Reshaping a helical minibinder against a type VI secretion protein

The target was a type VI secretion protein from Sphingomonas, possibly a single domain of it. Its site consisted of loops and short stretches of strand, mixing lysines with prolines and other nonpolar residues.

Target sequence: MRAWVKVSLGTIGSAMFLAAAGVAAKQPEAAPPPPQVNALLACQSITESAERLACYDKAAAGISEAVAKKDIVVYDRESVRKTKRGLFGFSIPDLGIFGGDDDSVEVKQIEGEIVSTAFNADGGYIFRLADGSRWSQTDGKPIALPPESGDKVVVKKGALGSFILSVGKQPGVKVERIN

The starting binder, with 65 residues in three helices: DKRKIRKLKAQNTIDYNLAENRLDKFYDKNEDELTEEDKKEYERASEELWKAYEKLTKEFAKLLA

Predicted complex (target, then binder):
């Protein structure tokens, strides 16, 4: 029988090599609730009403103090989505702070309008969009119809952490955010 | 002109979109997460996308003539 390592890609070996070779993408899980919130939720299991009320009062004071000290921050889902939209195009580690894998807050693309263009050092375009973002072309692809002020664009996530900008209905080019 | 743009988007737009969709499986991955087979598929799909890009871009260039 051949060694474990050699059969991880072959037809021979145990199913365990698939798990070892298949290093799952390390998407961080959503951050766990703050201890102050867990303390509040734990109060629900207290059966005596007076004890439960005292538990809630202490937990509420703990949350109030944590918010005042900025040890925790409270956001709703829509505020998280707006924040992620403003950060669209930056390479920011996802530590699970904004709900992790919750698709309702994920921003996969933005729509924009070109305000102006310039050229980067490699002769590609720099696009300034109406929302103030600036995107520099990284792939050297020609754009047949030259981008002009007022043109609509879509910027979306692409493969391997890239971003793709399409001017009108033209095929997309790779870009990076530079502001 | 909308009529010219509509004619352009038929087969060449479809072919471009299909080639781009082959890359969708890599959108959530970093390069160091790719197996050797994934790297080969990524390279093949990228080459096909480049060919589809060129064909579609040449169609748009005809609008300037």
């Amino acid at each position: 029988m051949r060694a474990w390592v050699k059969v991880s890609l072959g037809t021979i070996g145990s199913a365990m090599f698939l798990a070892a070779a298949g290093v799952a993408a390390k998407q961080p899980e959503a951050a766990p609730p703050p201890p102050q919130v867990n303390a509040l939720l734990a109060c629900q299991s207290i059966t005596e009403s007076a004890e439960r009320l005292a538990c809630y009062d202490k937990a509420a004071a703990g949350i109030s103090e944590a918010v005042a000290k900025k040890d925790i921050v409270v956001y709703d889902r829509e505020s998280v989505r707006k924040t992620k939209r403003g950060l669209f195009g930056f390479s920011i580690p996802d530590l699970g702070i904004f709900g992790g894998d919750d698709d309702s807050v994920e921003v996969k693309q933005i729509e924009g309008e070109i305000v102006s263009t310039a050229f980067n050092a490699d002769g590609g375009y720099i696009f300034r969009l109406a929302d103030g973002s600036r995107w520099s072309q990284t792939d050297g692809k020609p754009i047949a119809l030259p981008p002009e002020s007022g043109d609509k664009v879509v910027v979306k996530k692409g493969a391997l952490g890239s971003f793709i900008l399409s001017v009108g209905k033209q095929p997309g080019v790779k870009v990076e955010r530079i502001n | 002109d909308k009529r010219k743009i509509r004619k352009l988007k038929a087969q060449n737009t479809i072919d471009y979109n299909l080639a781009e969709n082959r890359l969708d499986k890599f959108y959530d991955k970093n390069e160091d997460e790719l197996t050797e087979e994934d790297k080969k598929e990524y390279e093949r799909a990228s080459e096909e996308l480049w060919k589809a890009y060129e064909k579609l871009t040449k169609e748009f260039a005809k609008l300037l003539a």

All structures and outcomes came from computation, with nothing measured by experiment. Each mutant was made from, and compared with, the best binder so far, which I will call the template.

The first mutant carried p.Tyr53Lys and p.Leu63Ala, and adding these was predicted to make binding much weaker. In helix 3, Tyr53 had rested against target Lys141, Pro171 and Val173 and hydrogen-bonded to the Pro142 backbone, while Leu63 touched target Leu145. No reliable pose emerged, perhaps because a positive charge had replaced a ring beside Lys141.

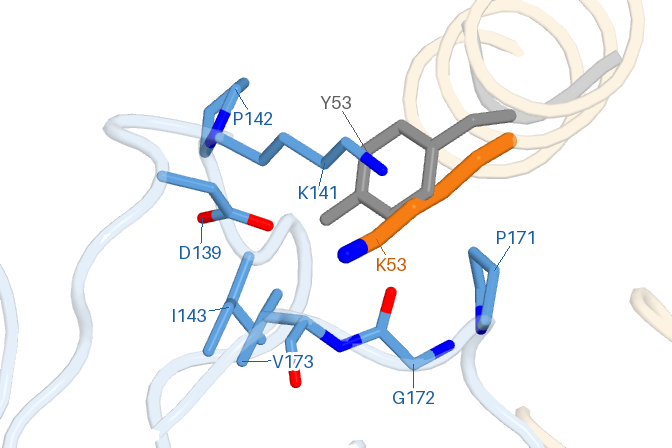
p.Tyr53Lys overlaid on the template's pose, with the old side chain gray, the new one orange and target residues, including Lys141 and Pro171, blue. Here and below, any dashes link polar atoms that lie close in one sampled model; the description keeps to bonds found in a majority of the models.

With p.Tyr16Trp and p.Thr57Glu, the binder was modelled to grip far worse. Tyr16, in helix 2, had lain against target Pro171 and hydrogen-bonded to the Gly172 backbone, and Thr57 had touched target Ala144. Tryptophan lacks that hydroxyl and glutamate brings charge to a nonpolar contact, but without a dependable pose either explanation remained a guess.

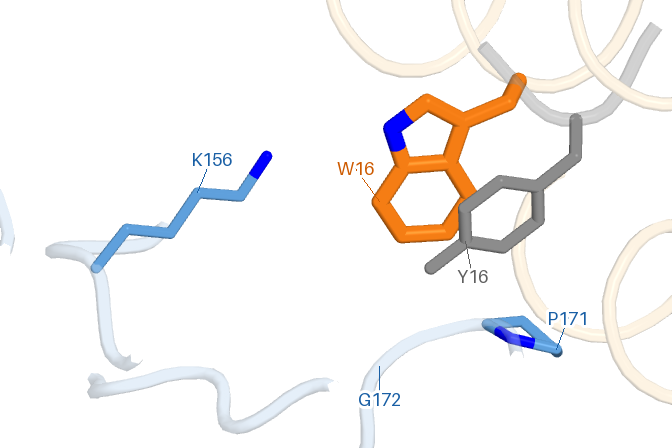
p.Tyr16Trp overlaid near target Lys156, Pro171 and Gly172.

Relative to the template, p.Lys29Trp with p.Tyr53Leu greatly weakened the predicted association. Loop residue Lys29 had only grazed target Leu160 and Gly161, so suspicion fell on leucine at 53, which could not supply tyrosine's hydrogen bond. The mutant's placement was uncertain.

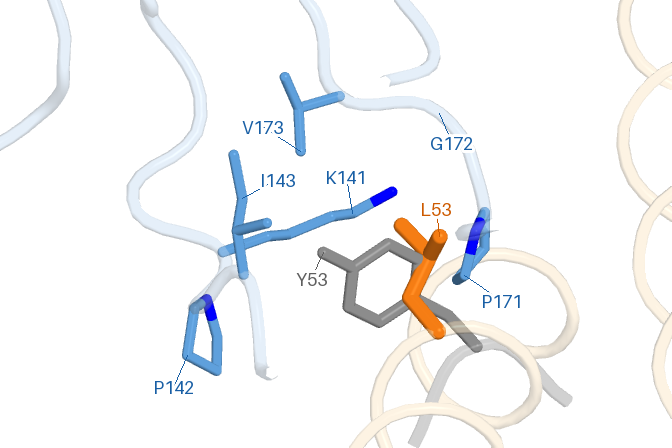
p.Tyr53Leu overlaid near target Lys141, Pro142 and Pro171.

Next, p.Tyr27Val and p.Leu64Lys rendered the binder more potent in the model. Valine gave up tyrosine's hydrogen bond to target Glu106, but kept the contact with Lys157 and added Gly158, suggesting that a compact side chain suited this strand. Lys64 retained target Leu145 and reached Pro146, plausibly through its long carbon chain. Both edits entered the template, their shares of the gain unknown.

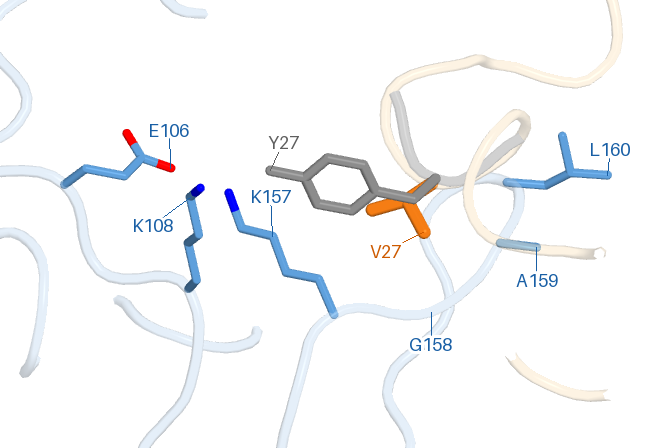
p.Tyr27Val beside target Glu106, Lys157 and Gly158.

Adding p.Phe26Leu, p.Tyr42Glu, p.Trp50Gln and p.Phe60Asn was expected to make binding much weaker. Phe26 and Tyr42 had flanked target Leu160, Trp50 had leaned on target Lys141, and Phe60 had covered the target's Leu145 and Lys169 through Pro171. Losing so much aromatic surface probably explained why no credible complex appeared.

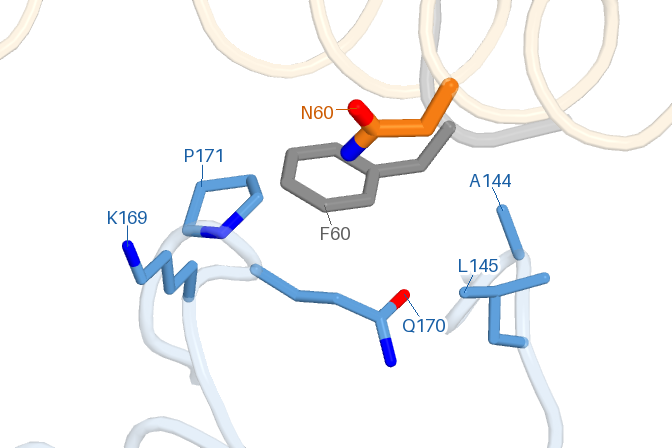
p.Phe60Asn overlaid near target Leu145, Lys169, Gln170 and Pro171.

With p.Phe26Ile and p.Leu34His, the predicted grip was far worse. Phe26 had contacted target Ala159 and Leu160, forming a backbone-to-backbone hydrogen bond with the latter, which the binder's loop residue Leu34 also touched. The pose became unreliable, perhaps because a smaller residue and a polar one sheltered that leucine poorly.

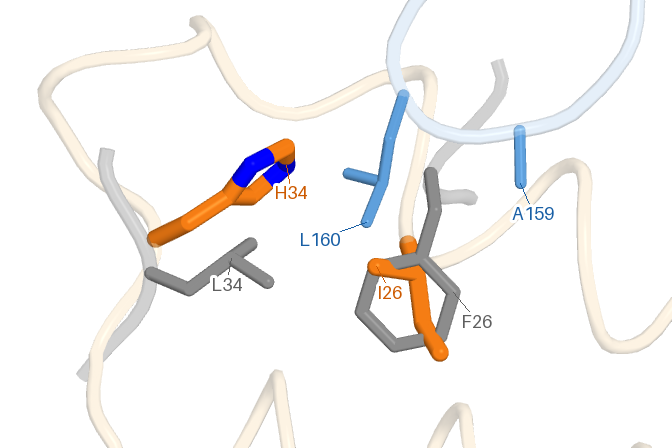
p.Phe26Ile and p.Leu34His overlaid near target Ala159 and Leu160.

Together, p.Asn30Met, p.Trp50Gln, p.Ala61Met and p.Lys64Val sharply weakened the computed association. Asn30 and Ala61 had merely brushed the target, whereas Trp50 had lain against its Lys141, and Lys64 against its Leu145 and Pro146. Shrinking those side chains may have mattered, though there was no trustworthy pose to inspect.

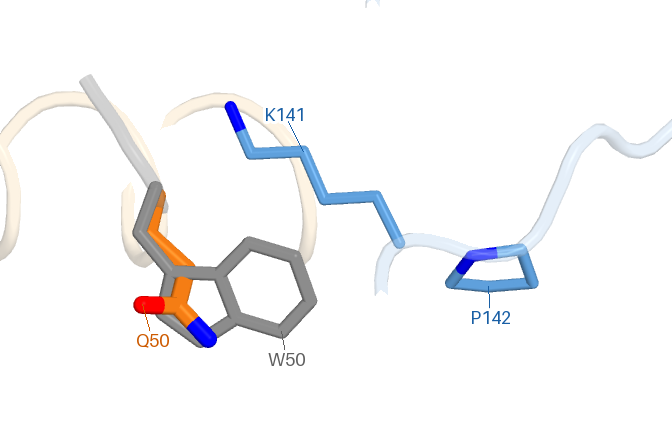
p.Trp50Gln overlaid near target Lys141 and Pro142.

The pair p.Val27Ile and p.Tyr53Lys left the binder far less potent by prediction, with no convincing placement. Isoleucine was a modest enlargement beside target Lys157 and Gly158, so the likelier cause was again the loss of Tyr53's ring and hydroxyl.

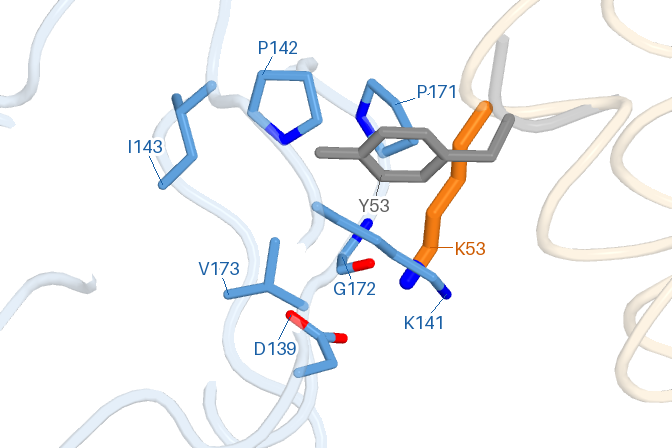
p.Tyr53Lys overlaid near target Asp139, Lys141 and Pro171.

Adding p.Asp1Ser and p.Ile5Val was predicted to make binding tighter. Ile5, in helix 1, had touched target Lys169 in the starting design, but neither position made steady contact in this template or in the mutant. The contacts did not explain the gain, and both edits were carried forward.

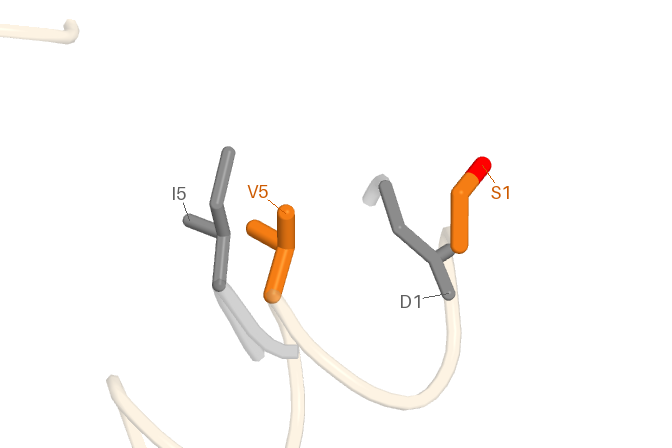
p.Asp1Ser and p.Ile5Val, with no target residue near enough to draw.

With p.Tyr16Ile and p.Asn30Tyr, the binder was expected to grip far worse. Isoleucine could not reproduce the hydrogen bond to target Gly172, and tyrosine added bulk to a loop that had only skimmed target Leu160. The model could not place this mutant with confidence.

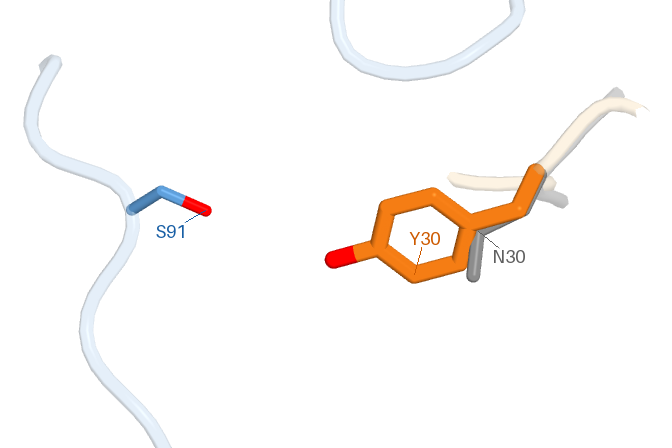
p.Asn30Tyr overlaid near target Ser91.

Relative to the template, p.Tyr53His with p.Leu56Phe greatly weakened the modelled association. Histidine kept the hydrogen bond to target Pro142 but lost Val173, and Phe56 spread from target Pro171 to Ala144 and Gln170. The binder shifted, its Thr57 leaving Ala144 and its Phe60 trading Lys169 and Gln170 for Ala144. Preserving that hydrogen bond was apparently not enough.

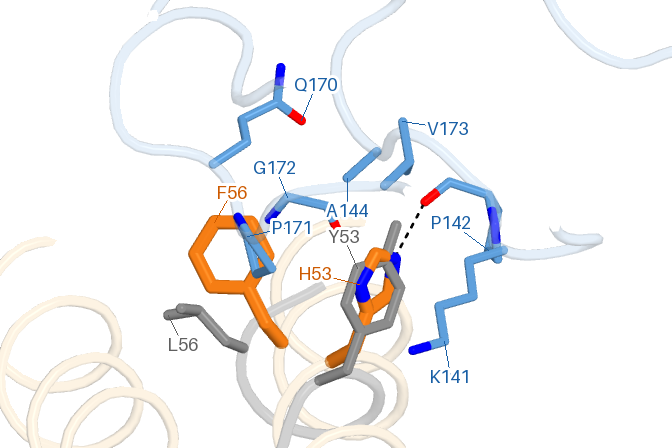
p.Tyr53His and p.Leu56Phe among target Pro142, Ala144, Pro171 and Val173.

Then p.Tyr16Ala and p.Thr57Met made the binder much less potent in the calculation. Alanine removed the ring against target Pro171 and the hydroxyl near Gly172, while methionine might have crowded target Ala144. No firm pose was available to separate these possibilities.

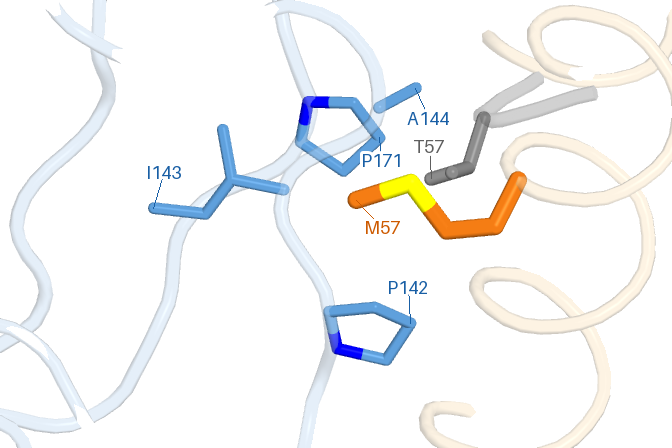
p.Thr57Met near target Pro142, Ala144 and Pro171.

Adding p.Tyr16Val and p.Trp50Glu was expected to make binding much weaker. Glu50 formed a salt bridge with target Lys141, but Val16 held no steady contact. The binder moved, and its Tyr53 gained Gly172 while losing Val173 and the hydrogen bond to Pro142. Evidently the new charge pair could not compensate for these losses.

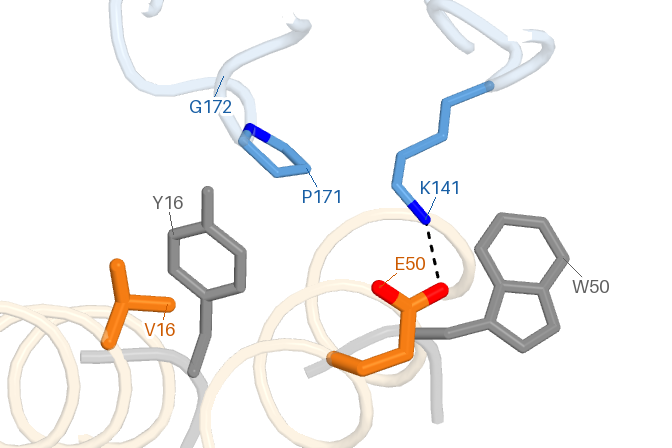
p.Trp50Glu and p.Tyr16Val near target Lys141, Pro171 and Gly172.

With p.Val27Tyr and p.Tyr53Trp, the computed grip was far worse. Tyr27 touched target Lys157 but not Gly158. Trp53 lost target Val173 and hydrogen-bonded to the backbone of Gly172 instead of Pro142, and the shifted binder's Thr57 left Ala144. A larger ring seemed no substitute for tyrosine's particular shape.

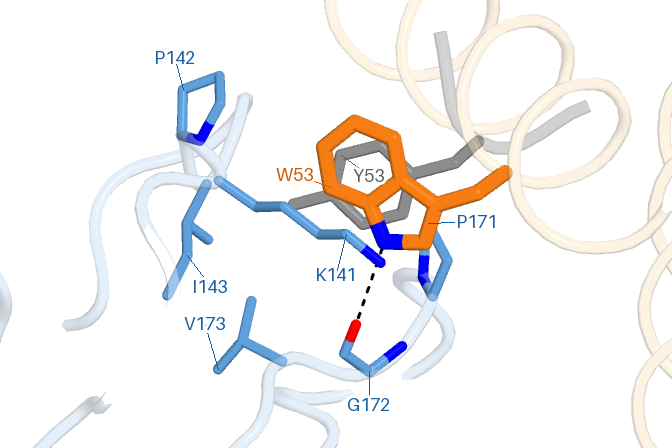
p.Tyr53Trp among target Lys141, Pro142, Gly172 and Val173.

Relative to the template, p.Lys25Glu with p.Val27Tyr weakened the predicted association. Position 25 made no steady contact either way, while Tyr27 again lost target Gly158 without recovering its hydrogen bond to Glu106. This supported valine at 27, although the charge reversal might have contributed. The milder drop also implicated Trp53 in the previous mutant.

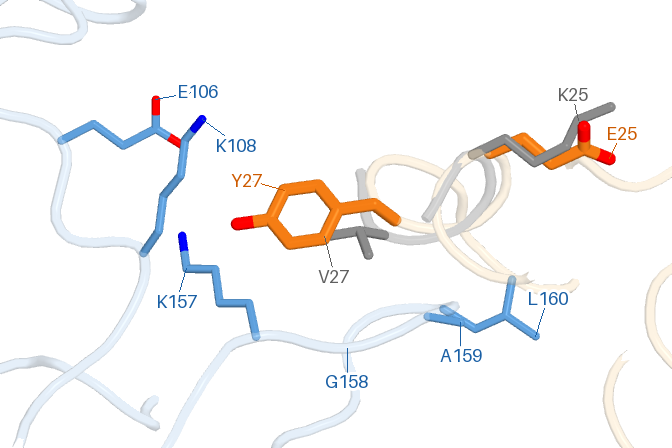
p.Val27Tyr and p.Lys25Glu, with target Glu106, Lys157 and Gly158.

The edits p.Glu31Pro and p.Tyr42Ala rendered the binder far less potent in the model, leaving its position uncertain. Glu31 had scarcely reached target Leu160, while Tyr42 had pressed against it. Proline may have distorted the binder's loop, or alanine may have left that leucine exposed.

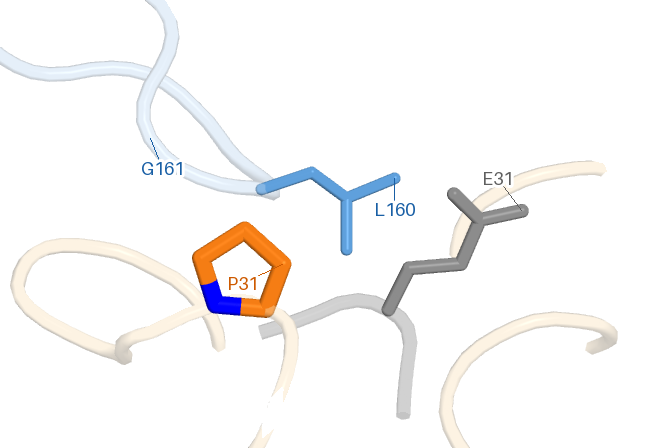
p.Glu31Pro near target Leu160 and Gly161.

Adding p.Tyr16Leu and p.Lys64Met was predicted to make binding much weaker. Methionine could plausibly have replaced lysine against target Leu145, but leucine offered neither a ring for target Pro171 nor a hydroxyl for Gly172. Position 16 was thus the stronger suspect, though no reliable pose confirmed it.

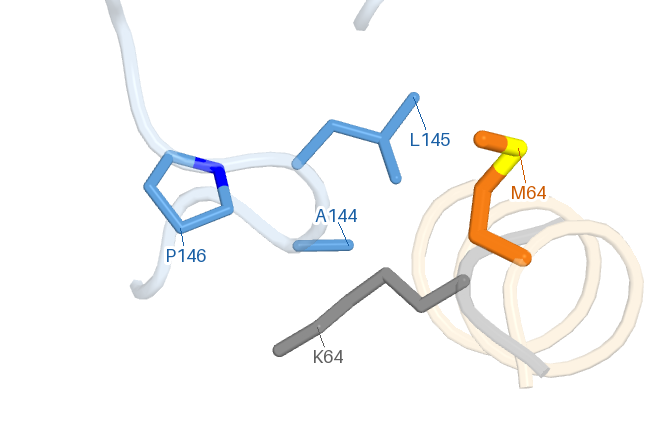
p.Lys64Met overlaid near target Ala144, Leu145 and Pro146.

With p.Lys4Leu, p.Lys7Leu, p.Asp38Glu and p.Ser46Glu, the binder was modelled to grip better. In helix 3, Glu46 formed a salt bridge with target Lys174 where serine had made no steady contact; the other edited positions stayed clear of the target. The binder shifted, bringing its Leu8 onto Lys169 while its Thr57 left Ala144 and its Phe60 left Leu145. The salt bridge was an appealing explanation, but it was never tested alone. All four edits were kept.

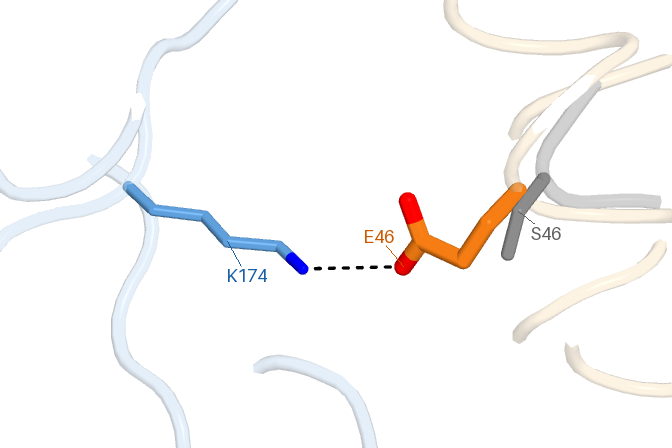
p.Ser46Glu beside target Lys174.

That mutant was the best overall, predicted with a confident interface to bind far better than the start. It combined p.Asp1Ser, p.Lys4Leu, p.Ile5Val, p.Lys7Leu, p.Tyr27Val, p.Asp38Glu, p.Ser46Glu and p.Leu64Lys.

Final sequence: SKRLVRLLKAQNTIDYNLAENRLDKFVDKNEDELTEEEKKEYERAEEELWKAYEKLTKEFAKLKA

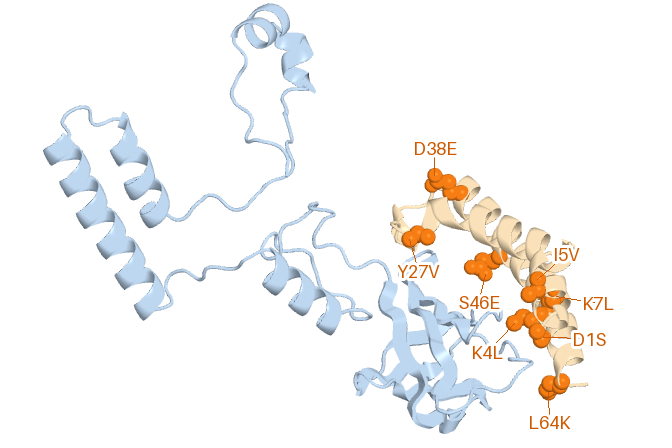
The final complex, with the target pale blue, the binder pale orange and side chains differing from the start as orange spheres.

So what did this target want? The predictions favored tyrosines at binder positions 16 and 53, each pairing a ring against target Pro171 with a hydrogen bond to the target backbone. Every mutant replacing either fared far worse, though always with another edit present. They also favored keeping Phe26, Leu34 and Tyr42 around target Leu160, Trp50 against target Lys141, and Leu56 and Phe60 against target Pro171.

Around that core, the preferred design had a compact valine at 27 by target Gly158, a long lysine at 64 that touched target Leu145 and hydrogen-bonded to the Ala144 backbone, and glutamates at 20 and 46 paired with target Lys156 and Lys174. The predictions argued against resizing the central tyrosines, thinning the nonpolar cover of Leu160, or giving up an aromatic contact to gain a charge pair.